Designing a nanobody against the flagellar protein FliS

The target, bacterial FliS: MKSDGKVPSYLEQEVMSWSKEKIILKMYDLFIVSCKRGDVPKMSRVLVELMGSLNFEYEETATRLYRLYEYCQRCIFQRRFDEALNIIQELRSSWAKAFNLE

The starting nanobody: QVQLQESGGGLVQAGGSLRLSCAASGRTDGIRFVGWFRQAPGKEREFVATILLSVDLTYYTDSVKGRFTISRDNAKNTVYLQMNSLKPDDTAVYYCAATKEFVNTVPVESEYTYWGQGTQVTVSS

Predicted starting complex, target first:
């Protein structure tokens, strides 16, 4: 249920390929790459975008993710890159498995 | 209020290139996605490409992958669509669209709040 209203039948297959869940997975990948390059500004922008993507209709999950992203934000500004990387890598793995995105 | 203005359309021979620009003005703070849609005569408007501005994450419809590149100029509030290896089937009015919301589904028109007036691209044989 990724769209409402009248989506042309041809586009329905493309719509399912570019879900919000796939966008989130790509943002985790972008964080991981940026972290390996030491690109703190990019890592921070990804985390802010991830926090802004949360759906608080699922309050418990959204709150836990927000706290993890915020902690990662503190880690990268304190140059504790390994801690932030480990968290995001675990989230990526769980996300890919939960939504069959591998 | 966000205003979008496309430019760079025109007539080009098959195999040629064009670069479209989408300039944003007004209350542009918080725009997250900027994308391009196109409408050929007699067809429904279709998604072409989009960029998530904060992180430069891009998505393309299959028919333009490898030929079109969406990009942005941070200093100018402008998003570009570089269109290479143009084909007659690329002939359409190209529309810039933007939203301040995180989209649930990238290629869907209803996710985009702000729209330009369109610019004509015509690719001749």

The site is a mostly helical surface of FliS, where hydrophobic Ile23, Met27 and Leu30 lie among charged Lys20, Lys26, Arg45 and Glu49. The nanobody reaches it with all three binding loops, CDR1, CDR2 and CDR3. Numbering is sequential along each chain and follows no antibody scheme. All structures and binding changes described here are computed predictions, not laboratory observations.

Trial 1. Problem: What do S54I/N104L/E111L, in CDR2 and CDR3, do to the starting design? Solution: The variant ranks far worse. Ser54 originally hydrogen-bonds to target Arg45 and Glu49, Asn104 pairs backbones with target Lys20, and Glu111 has no lasting contact. With all three hydrophobic, the nanobody cannot be placed reliably. Losing the serine hydroxyl may matter, but no substitution is tested alone.

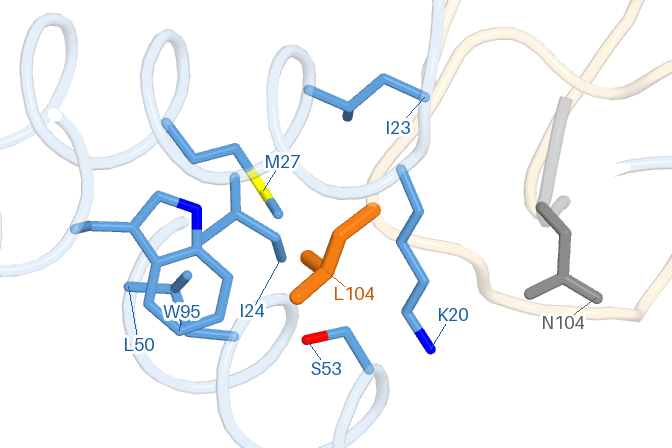
N104L, overlaid on the starting pose near target Lys20, Ile23 and Ile24, with the old side chain gray, the new one orange and target residues blue. Dashes in these pictures mark polar contacts in a single prediction; the description keeps to bonds found in a majority of the models.

Trial 2. Problem: How does the starting design respond to L52K/L57I/P107L, in the same two loops? Solution: It ranks far worse. Leu52, Leu57 and Pro107 originally rest against target Glu49, Lys26 and Trp18, respectively. The substitutions add a charge, move a branch point and remove a rigid ring, but the resulting complex is too uncertain to show which matters.

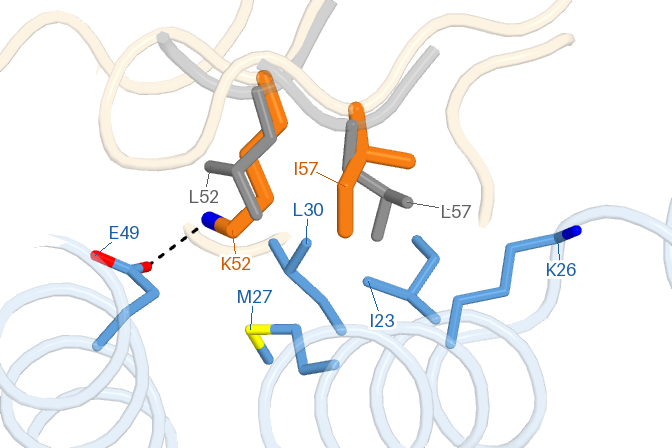
L52K and L57I near target Lys26, Met27 and Glu49.

Trial 3. Problem: What comes of V55I/L57W/N104E, which enlarge two CDR2 side chains and add an acid to CDR3? Solution: This combination ranks worse. Glu104 forms a salt bridge with target Lys20, and Trp57 trades target Lys26 for Trp18 and Ile23. However, Ile55 gives up target Arg45 and Val46 while gaining Met27, and Ser54 and Val106 lose their backbone hydrogen bonds to FliS. Those losses plausibly outweigh the new charge pair.

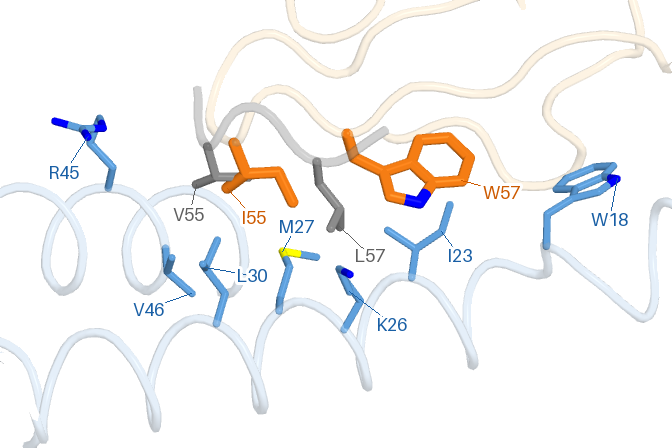
V55I and L57W among target Trp18, Ile23, Met27 and Leu30.

Trial 4. Problem: What is the effect of L52I/F102W/T105S, conservative substitutions in CDR2 and CDR3? Solution: The design ranks far better and becomes the running best, with all three carried forward. Like the phenylalanine before it, Trp102 lies against target Lys20, Ile23, Met27 and Ser53, but it also hydrogen-bonds to target Glu49 and its backbone. Tryptophan offers both a broad ring and an NH donor, which probably suits this partly hydrophobic, partly charged patch. Ile52 and Ser105 only graze FliS, while Leu57 gains target Met27 and Leu30. The credit remains shared.

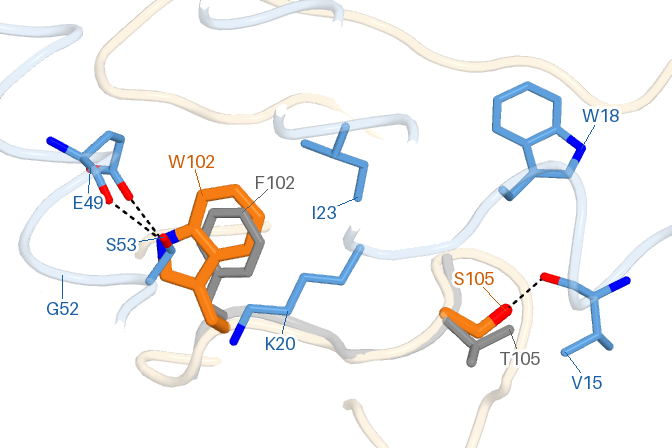
F102W and T105S with target Trp18, Lys20, Ile23 and Glu49.

Trial 5. Problem: How does the running best fare with V34M/I52L/V55I in CDR1 and CDR2? Solution: It ranks worse. Position 34 still makes no stable contact, Leu52 settles against target Glu49, and Ile55 adds target Met27. Meanwhile, Leu57 loses target Met27 and Leu30, and Trp102 loses its bond to the target Glu49 backbone. Extra packing in one place may be unsettling its neighbours.

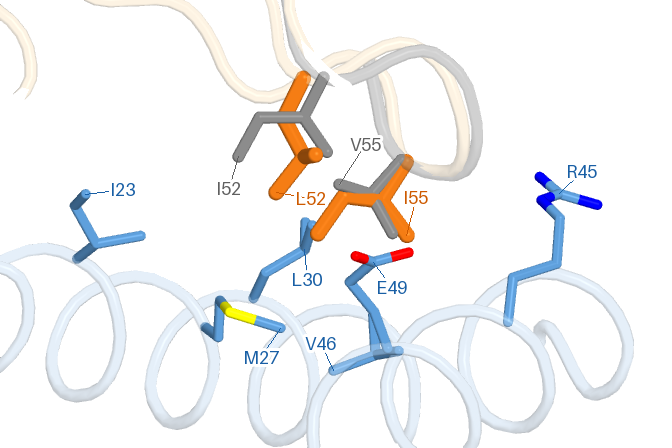
V55I and I52L beside target Met27, Leu30 and Glu49.

Trial 6. Problem: What happens when CDR3 takes S105L/V106P/V108Y? Solution: The result ranks far worse. Val106 had packed against target Trp18 and Ile23 and shared a backbone hydrogen bond with that tryptophan. Proline, which has no backbone NH, merely brushes target Ser19. Leu105 reaches target Lys20 and Ile23, and Tyr108 finds no steady partner. Trp102 also loses its hydrogen bonding to target Glu49, suggesting a disturbance along the loop.

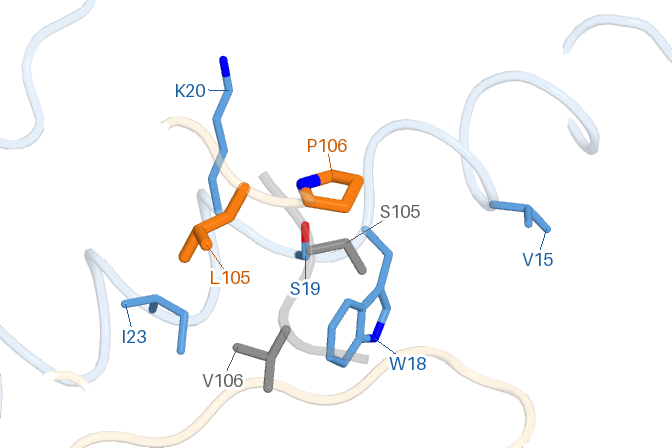
S105L and V106P near target Trp18, Ser19, Lys20 and Ile23.

Trial 7. Problem: Where do F33S/L57Y/W102D, one in each loop, leave the design? Solution: It ranks far worse. No dependable arrangement of the complex emerges. Phe33 had only skimmed target Ile23, but Leu57 and Trp102 both covered target Met27 and its surroundings. A small aspartate at 102 would remove much of that cover and could repel target Glu49.

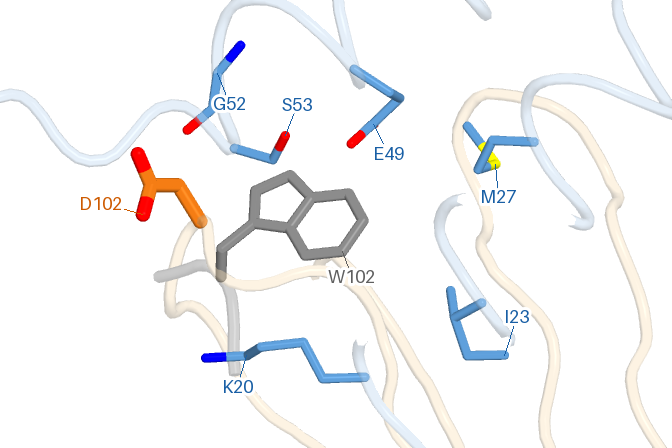
W102D with target Lys20, Ile23, Met27 and Glu49.

Trial 8. Problem: What about L57R/W102Y/N104D, two new charges and a different ring across CDR2 and CDR3? Solution: This variant ranks far worse. Its position on FliS is unresolved, so only the old contacts offer clues. Tyrosine may not reproduce the bonds from Trp102 to target Glu49, and arginine brings positive charge where Leu57 met target Lys26. What becomes of the backbone bond from position 104 to target Lys20 is unknown.

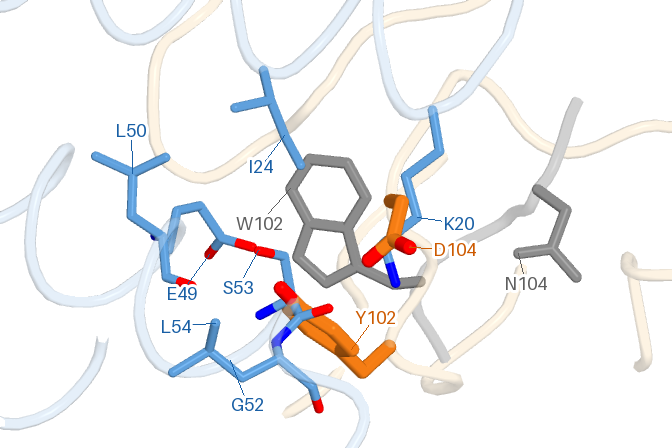
W102Y and N104D, overlaid on the earlier pose near target Lys20, Glu49 and Ser53.

Trial 9. Problem: How do I52H/S54E/S105M, in CDR2 and CDR3, compare with the running best? Solution: They rank worse. His52 gains a hydrogen bond to target Glu49, and Met105 spreads over target Val15, Trp18 and Ser19. Yet Glu54 loses the serine's bonds to target Arg45 and Glu49, and Trp102 loses its bond to the target backbone. Replacing a hydroxyl with an acid beside another acid is a likely cost.

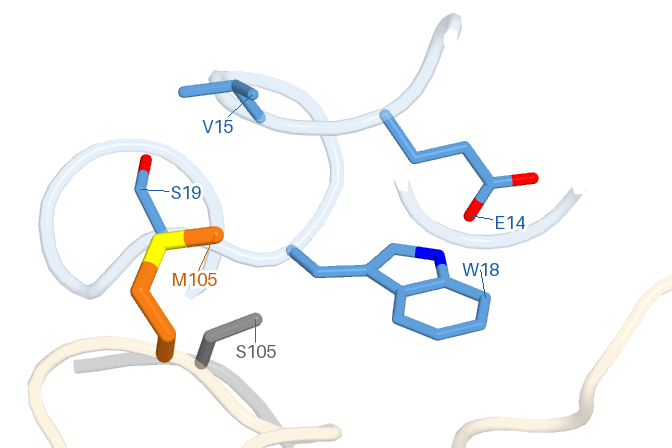
S105M alongside target Val15, Trp18 and Ser19.

Trial 10. Problem: What follows from R32K/L57I/V106A, a modest substitution in each loop? Solution: The design ranks worse. Lys32 keeps the salt bridge to target Glu49, and Ile57 keeps the leucine's partners. Ala106 preserves the backbone bond but no longer packs against target Trp18 and Ile23, while Val55 loses target Leu30. Thinner hydrophobic contact may explain the decline.

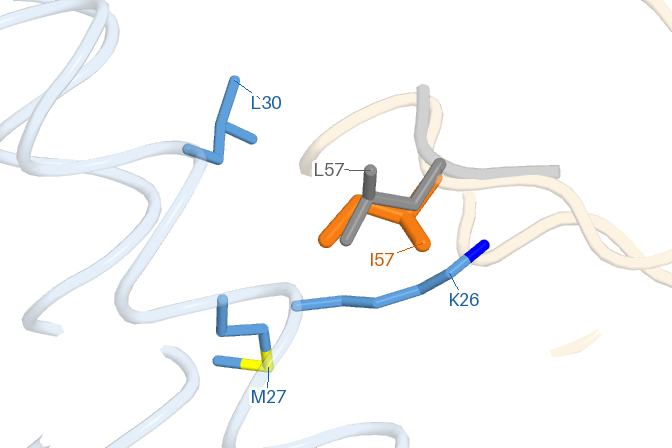
L57I against target Lys26, Met27 and Leu30.

Trial 11. Problem: How does the nanobody take to I52K/Y59H/P107K in CDR2 and CDR3? Solution: It ranks worse. Lys52 makes a salt bridge with target Glu49, His59 adds a hydrogen bond to target Lys26, and Lys107 stays on target Trp18 as proline did. However, Ser54 loses its hydrogen bond to that same glutamate, and Arg32 its packing there. Lys52 may be competing for an already occupied partner.

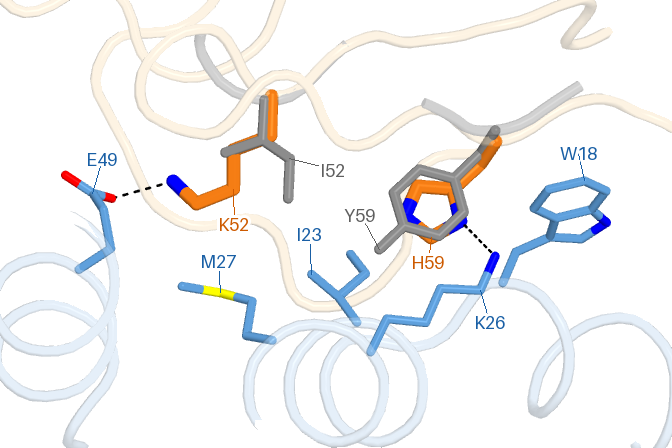
Y59H and I52K with target Trp18, Lys26 and Glu49.

Trial 12. Problem: What do R32H/L57D/W102H do across the three loops? Solution: Together they rank far worse. The model offers no trustworthy placement. Histidine is mostly neutral, so it probably replaces the salt bridge from Arg32 to target Glu49 poorly, and it offers less surface than Trp102. Asp57 would put a charge where leucine met target Met27 and Leu30.

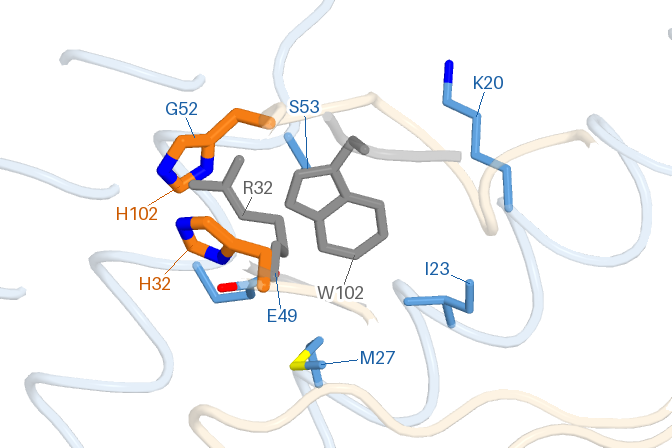
W102H and R32H near target Ile23, Met27 and Glu49.

Trial 13. Problem: And R32S/T58P/V103F, again one per loop? Solution: This set ranks far worse. Thr58 had no persistent contact and Val103 only grazed target Lys20, whereas Arg32 paired with target Glu49. Serine cannot supply that charge, and proline could distort CDR2, though both explanations are tentative because the new complex has no reliable structure.

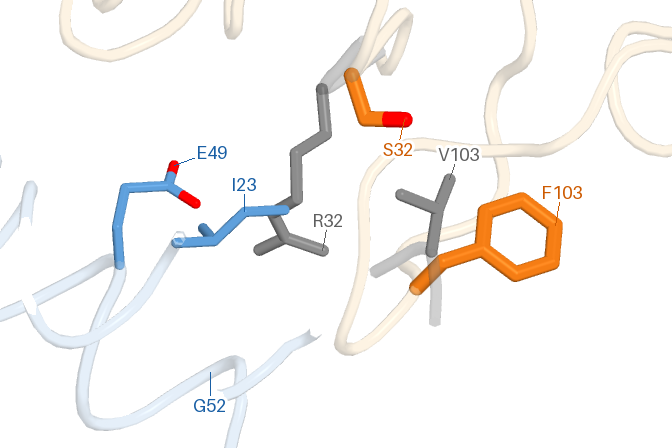
R32S and V103F beside target Ile23, Glu49 and Gly52.

Trial 14. Problem: What results from V55I/S105R/P107E, which enlarge a CDR2 side chain and add opposite charges to CDR3? Solution: The variant ranks better, and all three pass into the running best. Ile55 keeps target Leu30, Arg45 and Val46 and adds Met27, Lys42 and Glu49. Arg105 lies against target Met16, while Glu107 exchanges proline's packing on target Trp18 for hydrogen bonds to Ser17 and Ser19, natural partners for a carboxylate. Tyr59 gains target Ser19 and Lys22, although Leu57 loses target Leu30 and Trp102 loses target Ile23. Since V55I also appears in trials 3 and 5, any benefit seems to depend on the accompanying substitutions.

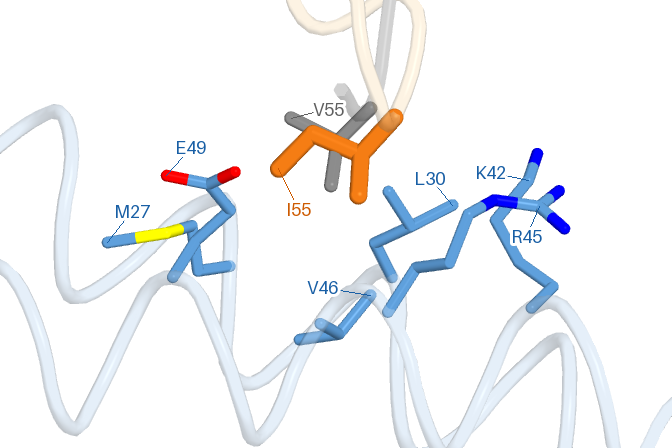
V55I among target Met27, Leu30, Lys42, Arg45, Val46 and Glu49.

Trial 15. Problem: How does this running best respond to I52L/E101R/V106L in CDR2 and CDR3? Solution: It ranks worse. Leu52 touches target Glu49 as isoleucine did, and position 101 has no steady partner with either charge. Leu106 retains target Ile23 and adds packing and a backbone hydrogen bond to target Ser19. These contacts do not explain the decline.

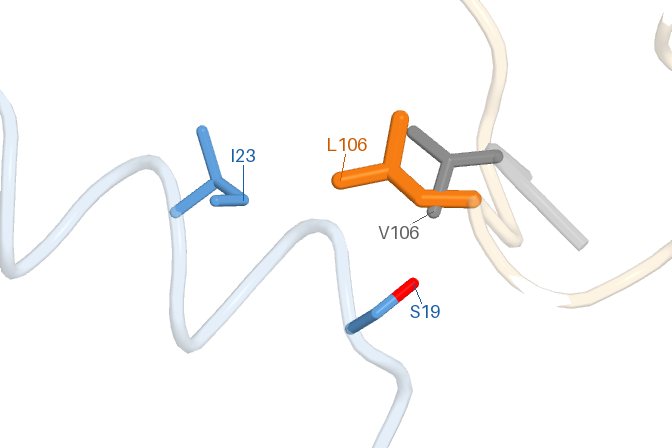
V106L next to target Ser19 and Ile23.

Trial 16. Problem: Where do I52K/S54T/N104D, in the same loops, place the design? Solution: It ranks far worse. Lys52 forms a salt bridge with target Glu49, and Asp104 meets target Lys20 through the backbone, without the asparagine's packing. Thr54 loses the serine's hydrogen bonds to target Arg45 and Glu49, and Ile55 loses target Lys42. Threonine's extra methyl group may fit this part of CDR2 poorly.

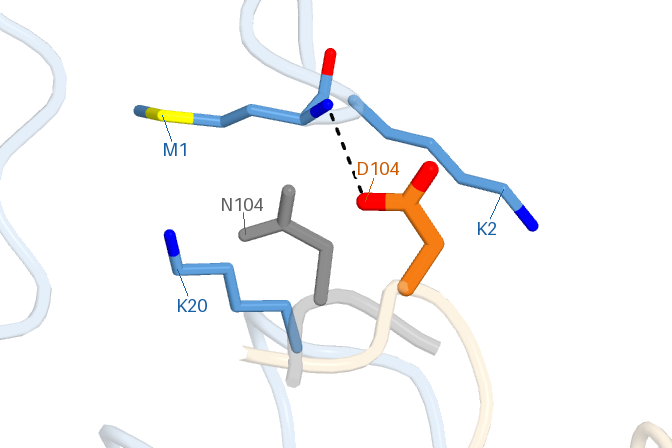
N104D with target Met1, Lys2 and Lys20.

Trial 17. Problem: What is the effect of S54T/L57R/R105G in CDR2 and CDR3? Solution: The combination ranks far worse. Thr54 hydrogen-bonds to target Glu49 this time, but again lacks the backbone bond to target Arg45. Arg57 bonds to the backbone of target Lys26 and trades Met27 for Leu30, while Gly105, with no side chain, scarcely reaches target Met16. As in trial 16, Ile55 loses target Lys42 and Tyr59 shifts toward target Trp18 and Lys26, suggesting that CDR2 sits differently.

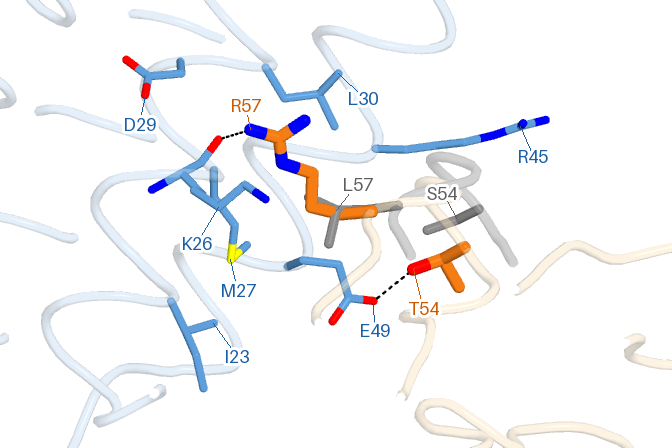
L57R and S54T near target Lys26, Leu30, Arg45 and Glu49.

The best design overall comes from trial 14. It carries L52I/V55I/F102W/T105R/P107E, has a confidently modelled interface, and ranks far better than the start in predicted binding.

Its sequence: QVQLQESGGGLVQAGGSLRLSCAASGRTDGIRFVGWFRQAPGKEREFVATIILSIDLTYYTDSVKGRFTISRDNAKNTVYLQMNSLKPDDTAVYYCAATKEWVNRVEVESEYTYWGQGTQVTVSS

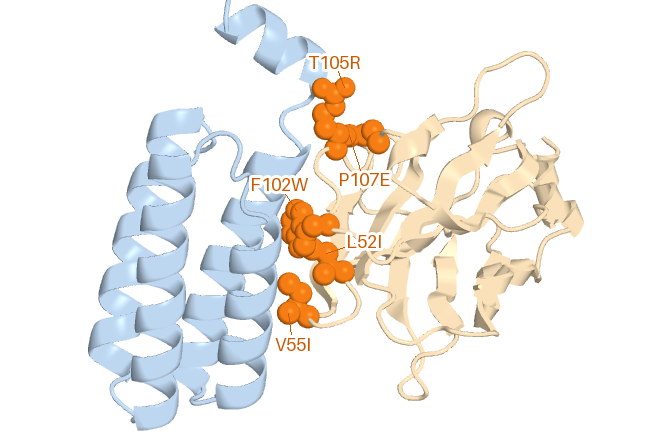
The whole final complex, with FliS pale blue, the nanobody pale orange and side chains that differ from the start as orange spheres.

What does FliS want from a binder? The predictions favor surrounding target Glu49 with complementary groups: arginine at nanobody position 32 for a salt bridge, a small serine at 54 that also bonds to target Arg45, and tryptophan at 102 for both hydrogen bonding and broad packing. They favor aliphatic Ile52, Ile55 and Leu57 in CDR2, the latter two covering target Met27, with Tyr59 and Val106 against target Ile23. In the preferred CDR3, Asn104 hydrogen-bonds to target Lys20, the long Arg105 rests on target Met16, and acidic Glu107 meets target Ser17 and Ser19.

The predictions disfavor replacing the nanobody's Arg32, Ser54 or Leu57, shrinking Trp102, or putting lysine at 52 or proline at 106, although each lesson comes from substitutions made in groups. New salt bridges repeatedly fail to rescue variants that lose existing hydrogen bonds, so the favored route is to add contacts while keeping the network around target Glu49 intact.